# Designing a nanobody against a bacterial SnoaL-like protein

The target is a SnoaL-like domain-containing protein from bacteria, and the sequence used here may be just one domain of it.

Target sequence: MTPFDDPQAELAWMFLQSLCEGGDLDEGFALLSNDFTYWSIVTRTELDKKTFRRAVERRKQVFEVNIELIRCVNEGETVVVEGHCDGVSADRTRYDSPFVCIFETRDGMIISLREYSDTQSLAEVYPVACATPGRC

The site centres on two helices near the target's N terminus, together with neighbouring loops and a short stretch of strand. It mixes acidic side chains with hydrophobic patches. The binder is a nanobody (VHH) of 116 residues.

Starting nanobody: QVQLVESGGGLVRTGGSLRLSCAASGSLFGPYLMKWYRQAPGLQREWIATIMTNGATVYASSVEGRFTGSRENEETVYLYLNNLEPEDTAVYYCEVRIPFSGVQYWGQGTQVTVSS

Co-folded model of the target and the binder:
Amino acid sequence: MTPFDDPQAELAWMFLQSLCEGGDLDEGFALLSNDFTYWSIVTRTELDKKTFRRAVERRKQVFEVNIELIRCVNEGETVVVEGHCDGVSADRTRYDSPFVCIFETRDGMIISLREYSDTQSLAEVYPVACATPGRC
Amino acid sequence: QVQLVESGGGLVRTGGSLRLSCAASGSLFGPYLMKWYRQAPGLQREWIATIMTNGATVYASSVEGRFTGSRENEETVYLYLNNLEPEDTAVYYCEVRIPFSGVQYWGQGTQVTVSS
């Protein structure tokens, strides 16, 4: 029941929780450096901090998520988080995906996040969003 | 089970200062990430600051530069409220979320009233 022993792991956990149902995006985004970048296997594109925030806000309009953290492994300023994400969209479609997030940190801030998750599960929750060609 | 007790609220004039404290106790012992929120009448609860287990503190933009968080020990944190304005009038709450489980514990709150 001891919290994380490593400040970088605590930082990563705090950030992920901010993206979930009941989380506070102002808190989460305060942890990110100004030059923060986000990459996801789903889109295979890199987003800056501002664009990433808009993407999270749009996702929260479609569905909320909760996460269960399975483990953190870190070495120096790199943190790897394994977890499981679930949510329910407005039409009651369930999203259920394991994930791995790789964080880089520096000076107490998160400077990048790479997210690996199930691309098929996301397409099943976003049928309206997937009407865009080449995005599902 | 964690119990949280906030204290230090009161009535203060514009420009004044207060120190709030939050003490955690209970069967789930250890350094916890502890957060401060506030709720003004008729408004939604607003996140203000998060004090990490190592004492590093992150602030909402609305209070950055005026409020300072600190950690005394594994179970006690402070929030120093400086240059208070009437808009800072609210009940101030501390909160702990248990790692991995995500279970939240809240204190009962402490009233801060800033008069003009």

Residues are numbered sequentially along each chain, not by an antibody convention. All structures and binding effects here are a prediction model's presumably sensible estimates, and none has been measured.

At the start, the binder's CDR1 lays L33 against target E10 and M14, and pairs K35 with target E27. In CDR2, T50 and T53 hydrogen-bond to target E27 and E10 respectively, while M52 and V58 add nonpolar contact, as does framework W47. CDR3 reaches the target through R97, P99 and F100.

Each mutant is made from the working design, meaning the best design so far, and is compared with it.

## 1. R97->G

R97->G gives a large predicted loss. The CDR3 arginine hydrogen-bonds to target Q17, and with glycine the model cannot place the nanobody reliably. Glycine removes the bonding side chain and probably loosens the loop too. The edit is dropped.

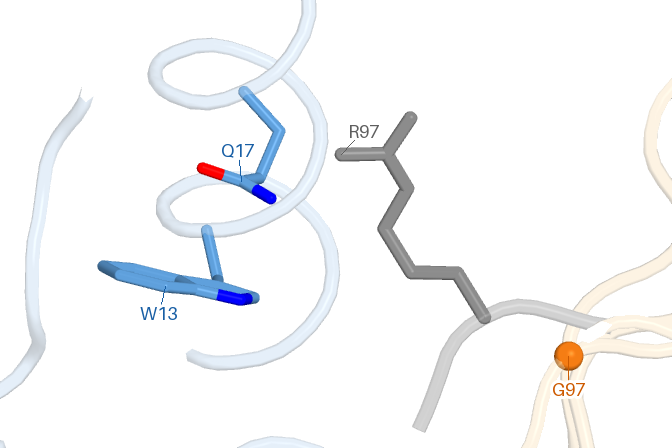
R97->G beside target W13 and Q17, with the old side chain in gray, the new one in orange and target residues in blue. The close-ups each come from a single predicted structure, whose polar contacts are dashed; some don't hold up in repeat predictions, and the text doesn't count them.

## 2. F100->W

With F100->W, predicted binding is about the same. Phenylalanine in this CDR3 position rests against target L69, whereas tryptophan rests against target P3. The larger ring seems to trade one nonpolar contact for another, and the working design keeps F100.

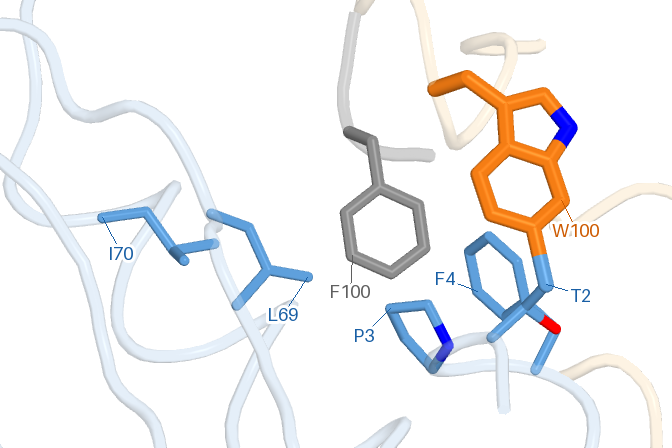
F100->W with target T2, P3, F4, L69 and I70.

## 3. N54->K

The N54->K mutant is predicted to bind better. This CDR2 position lies at the rim: asparagine only grazes target P7 and E10, and lysine only grazes target F4 and E10. These contacts do not explain the gain, although a positive charge may suit the acidic surface. K54 enters the working design.

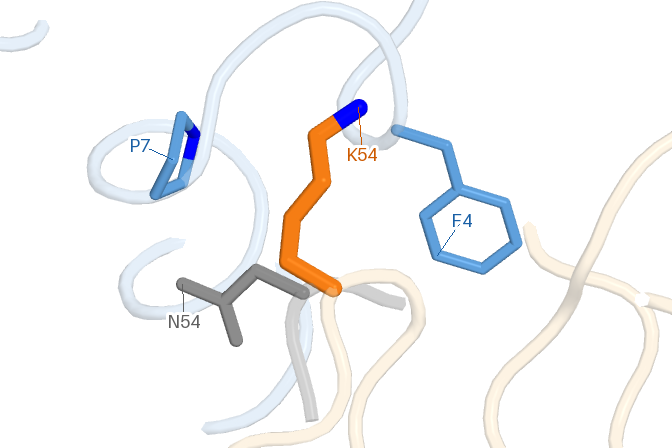
N54->K near target F4 and P7.

## 4. T53->N

T53->N makes the nanobody much less likely to bind, by the model. In the working design, this CDR2 threonine sits against target F4 and E10, and hydrogen-bonds to E10 through both backbone and side chain. The mutant has no dependable modelled position. Asparagine is also polar, so threonine's shape and hydroxyl placement probably matter. T53 stays.

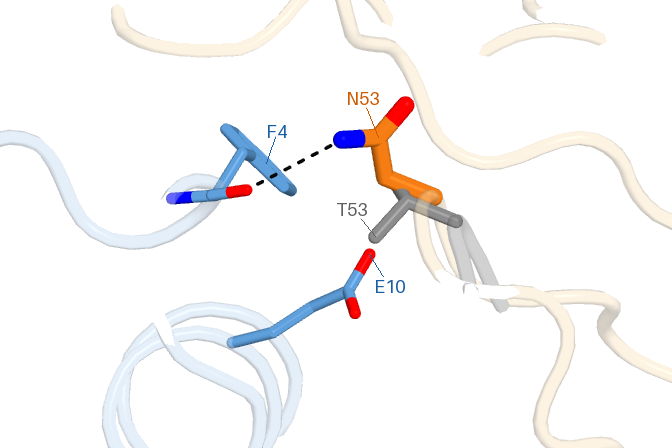
T53->N with target F4 and E10.

## 5. P31->K

Predicted binding is far weaker after P31->K. The CDR1 proline merely brushes target F4, yet the lysine mutant yields no trustworthy complex. So light a contact hardly accounts for the loss; proline may instead hold the loop in shape. The edit is discarded.

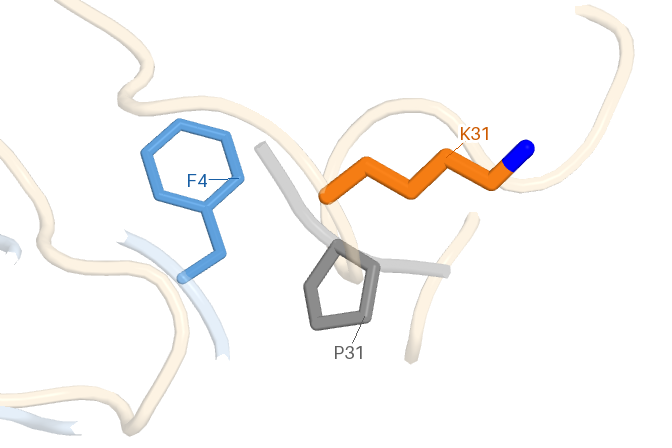
P31->K near target F4, with the mutant laid onto the earlier design's pose.

## 6. K35->V

K35->V leaves predicted binding essentially unchanged. Lysine, at the end of CDR1, forms a salt bridge with target E27, which valine scarcely reaches. In the mutant, binder R97 takes up a salt bridge with E27, which may compensate. Target F4 also gains contact with binder F100 and loses it with binder T53. The working design retains K35.

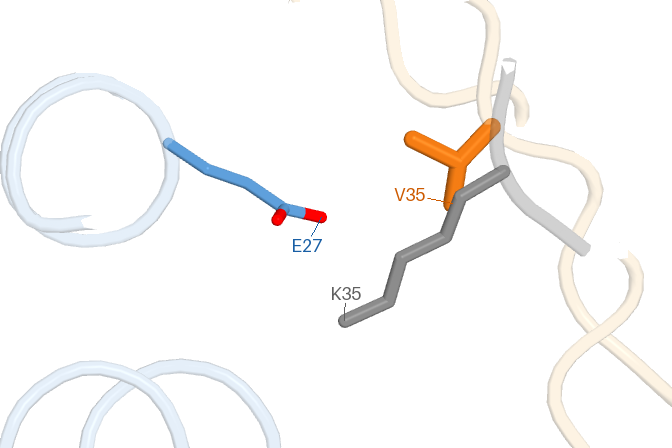
K35->V beside target E27.

## 7. K35->N

The K35->N mutant is predicted to bind much worse, and the model finds no convincing arrangement for it. Losing the salt bridge to target E27 cannot be the whole reason, since valine loses it too. Asparagine may be poorer than either lysine or valine at supporting the nanobody's strand here. K35 again stays.

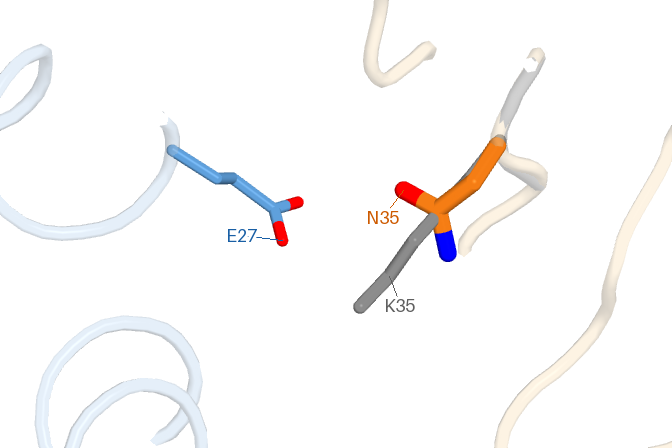
K35->N beside target E27, with the mutant superimposed on the earlier design's pose.

## 8. R97->H

The modelled interface deteriorates with R97->H. In the current working design, arginine hydrogen-bonds to the backbone of target G22. Histidine makes no lasting target contact, presumably because it is too short. Elsewhere, binder K54 gains a hydrogen bond to the backbone of target F4, while binder T53 loses its contact with that residue. The edit is not kept.

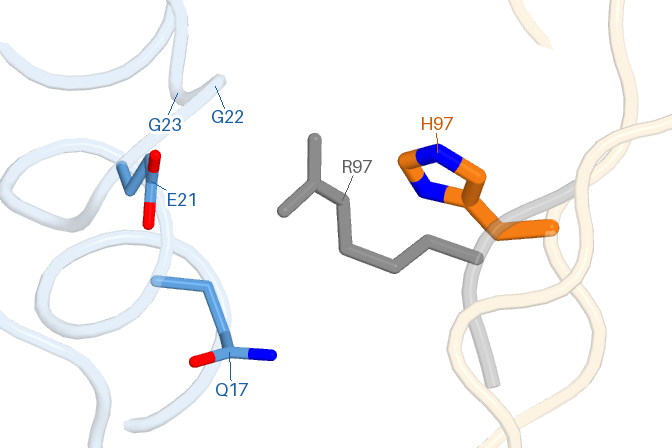
R97->H with target Q17, E21, G22 and G23.

## 9. T50->N

A large predicted loss follows T50->N. This CDR2 threonine touches both helices, lying against target M14 and hydrogen-bonding to target E27. With asparagine, the nanobody's placement becomes uncertain. Threonine's pairing of a methyl group with a hydroxyl plausibly suits this mixed surface, and it is retained.

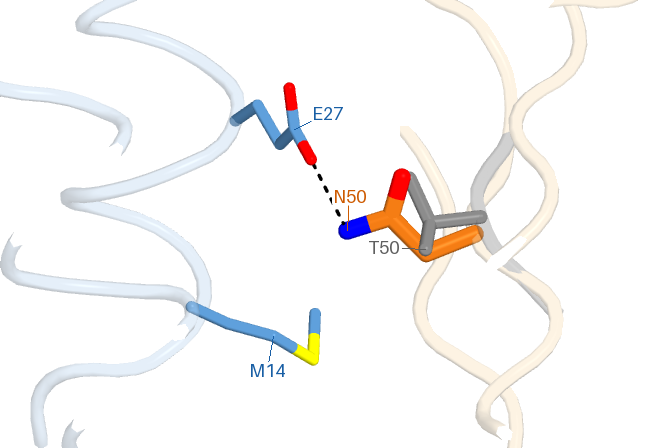
T50->N with target M14 and E27.

## 10. R97->S

By the model, R97->S is far less likely to bind. Arginine reaches the backbone of target G22, whereas the serine mutant settles into no reliable complex. Serine can donate a hydrogen bond, so the missing ingredient is probably reach, charge or both. R97 remains.

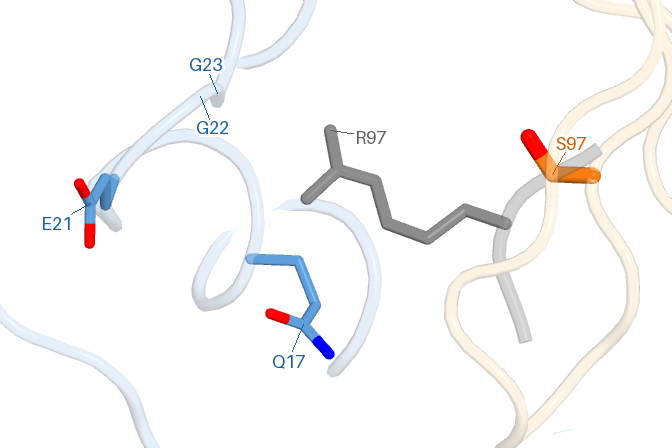
R97->S near target Q17, E21, G22 and G23.

## 11. F100->P

F100->P gives a large predicted gain. In the working design, phenylalanine contacts target T2, P3 and L69. Proline instead lies against E68 and L69 on the target's strand and makes a backbone-to-backbone hydrogen bond with L69. Binder R97 also gains contact with target W13 and Q17, including a hydrogen bond to Q17.

Proline has no backbone NH, so its carbonyl must be the acceptor. Its ring probably holds CDR3 in a shape that meets the strand, something the extra bulk of tryptophan does not achieve. P100 joins K54 in the working design.

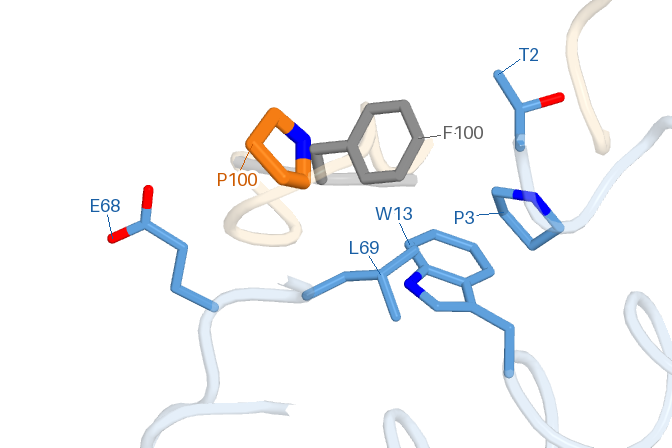
F100->P with target T2, P3, W13, E68 and L69.

## 12. L33->K

With L33->K, predicted binding is much weaker. The CDR1 leucine nestles among target F4, E10 and M14, and the lysine mutant cannot be positioned with confidence. Although target E10 offers an opposite charge, a long, charged side chain may be hard to bury here. The edit is rejected.

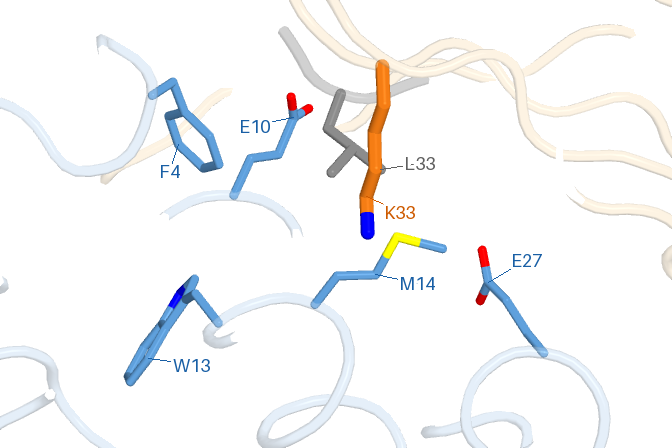
L33->K among target F4, E10, W13, M14 and E27.

## 13. G102->N

The modelled interface deteriorates sharply with G102->N. The CDR3 glycine lightly touches target W13 and Q17, and asparagine is just as marginal against target Q17 and C20. The losses appear nearby: binder R97 gives up its contact with target W13 and its hydrogen bond to target Q17, and binder P99 leaves target P3. Glycine probably permits the loop shape these neighbours need, and it stays.

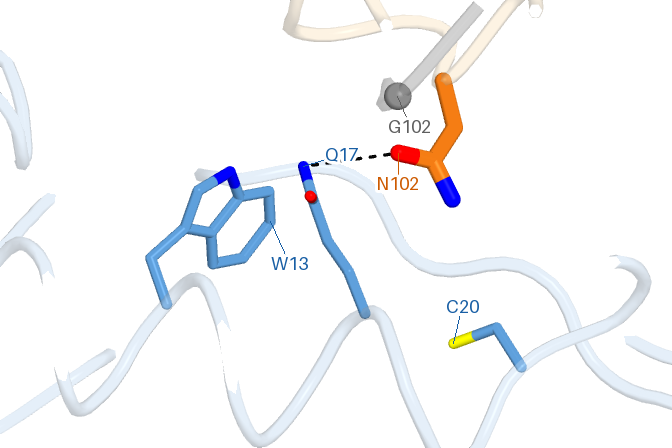
G102->N near target W13, Q17 and C20.

## 14. R97->K

The R97->K mutant is predicted to bind worse. Arginine now lies along target W13 and Q17, hydrogen-bonding to Q17 and to the backbone of target E21 and G22. Lysine only skims this region. Since the charge is preserved, the loss points to arginine's broad guanidinium group, which can donate hydrogen bonds in several directions. R97 is kept.

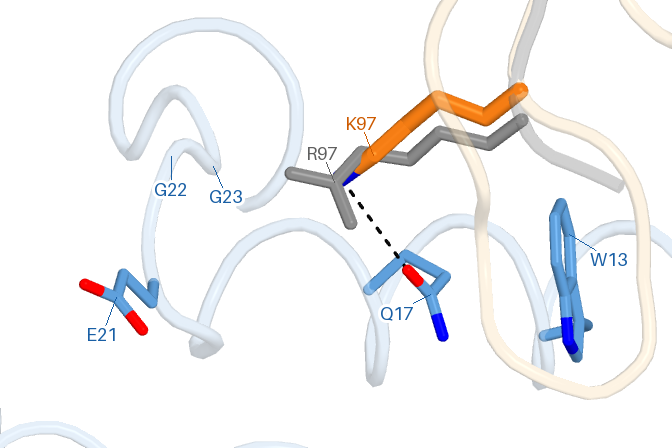
R97->K with target W13, Q17, E21, G22 and G23.

## 15. L33->I

L33->I makes no appreciable difference to predicted binding. Isoleucine meets target F4, E10 and M14 just as leucine does, although binder R97 loses contact with target W13. The position appears to tolerate different branching at the same size. The edit is not carried forward.

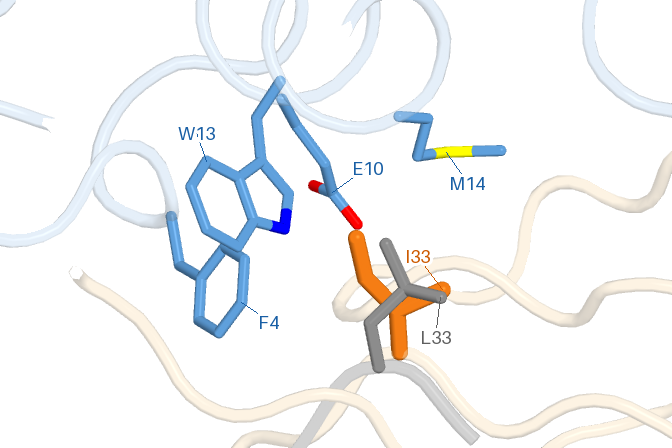
L33->I among target F4, E10, W13 and M14.

## 16. T53->I

T53->I brings a large predicted loss. Isoleucine keeps the backbone hydrogen bond to target E10 and still lies against it, but loses the side-chain hydrogen bond and the contact with target F4. Binder L33, M52 and R97 also lose contact with target F4, M14 and W13 respectively, while binder Y32 gains target P3.

Isoleucine offers threonine's branching without its polarity, and asparagine offers polarity without that shape, so the position seems to need both. T53 is retained.

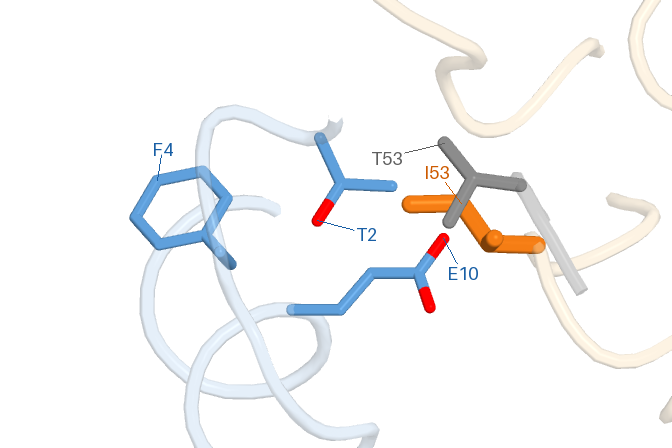
T53->I beside target T2, F4 and E10.

## 17. L33->N

The modelled interface improves with L33->N. Asparagine keeps leucine's contact with target M14, gives up target F4 and forms a hydrogen bond to target E10. Binder R97 loses contact with target W13. Set beside isoleucine and lysine, this suggests that a compact, neutral side chain fits here, and does better if it can also satisfy the glutamate. N33 enters the working design.

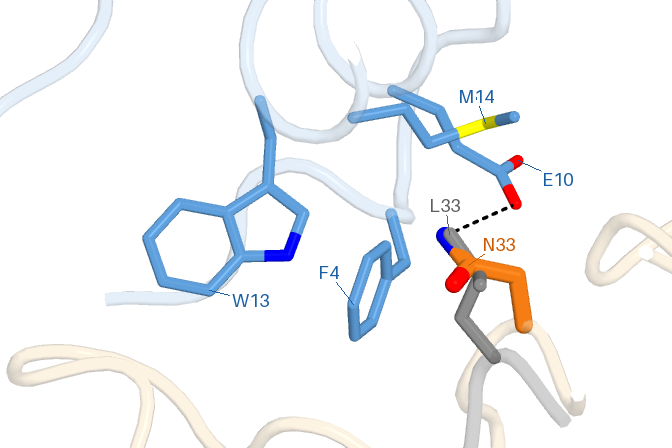
L33->N with target F4, E10, W13 and M14.

## The resulting design

The best design overall carries L33->N + N54->K + F100->P and is predicted to bind far better than the starting nanobody. The model is confident in its interface.

Final nanobody: QVQLVESGGGLVRTGGSLRLSCAASGSLFGPYNMKWYRQAPGLQREWIATIMTKGATVYASSVEGRFTGSRENEETVYLYLNNLEPEDTAVYYCEVRIPPSGVQYWGQGTQVTVSS

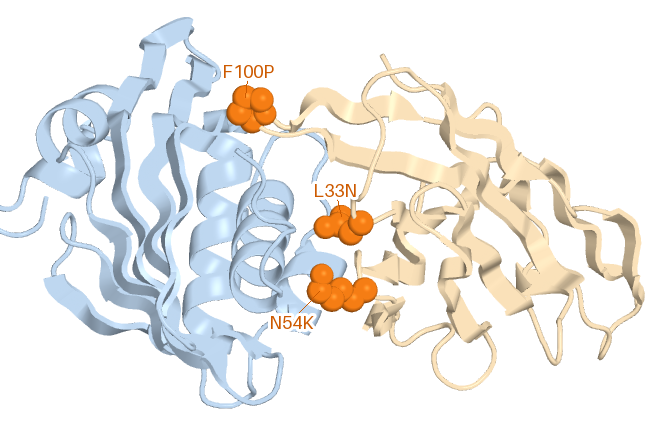
The whole final complex, with the target in pale blue, the binder in pale orange and the side chains that differ from the start as orange spheres.

## What this target wants from a binder

Along the helices, the predictions favor compact hydrogen-bonding side chains facing the target's glutamates: binder N33 and T53 at target E10, and binder T50 at target E27. Binder K35 also pairs with E27, although valine is tolerated in its place. Lysine is preferred to asparagine at rim position 54, possibly for its charge. Binder Y32, W47, M52, V58, P99 and Q104 contribute contacts too, but no mutant tests them.

In CDR3, the predictions favor arginine at 97, reaching target Q17 and the backbone of target E21 and G22. They also favor proline at 100, where the binder's backbone meets that of target L69, and glycine at 102. Loop shape appears to count for more here than aromatic bulk.

The edits to avoid, by the model, are replacing binder R97, even with lysine; putting asparagine at 35, 50, 53 or 102; putting isoleucine at 53; and putting lysine at 31 or 33. An acidic site does not welcome positive charge everywhere, and residues that hardly meet the target, such as binder P31 and G102, can still matter greatly to predicted binding.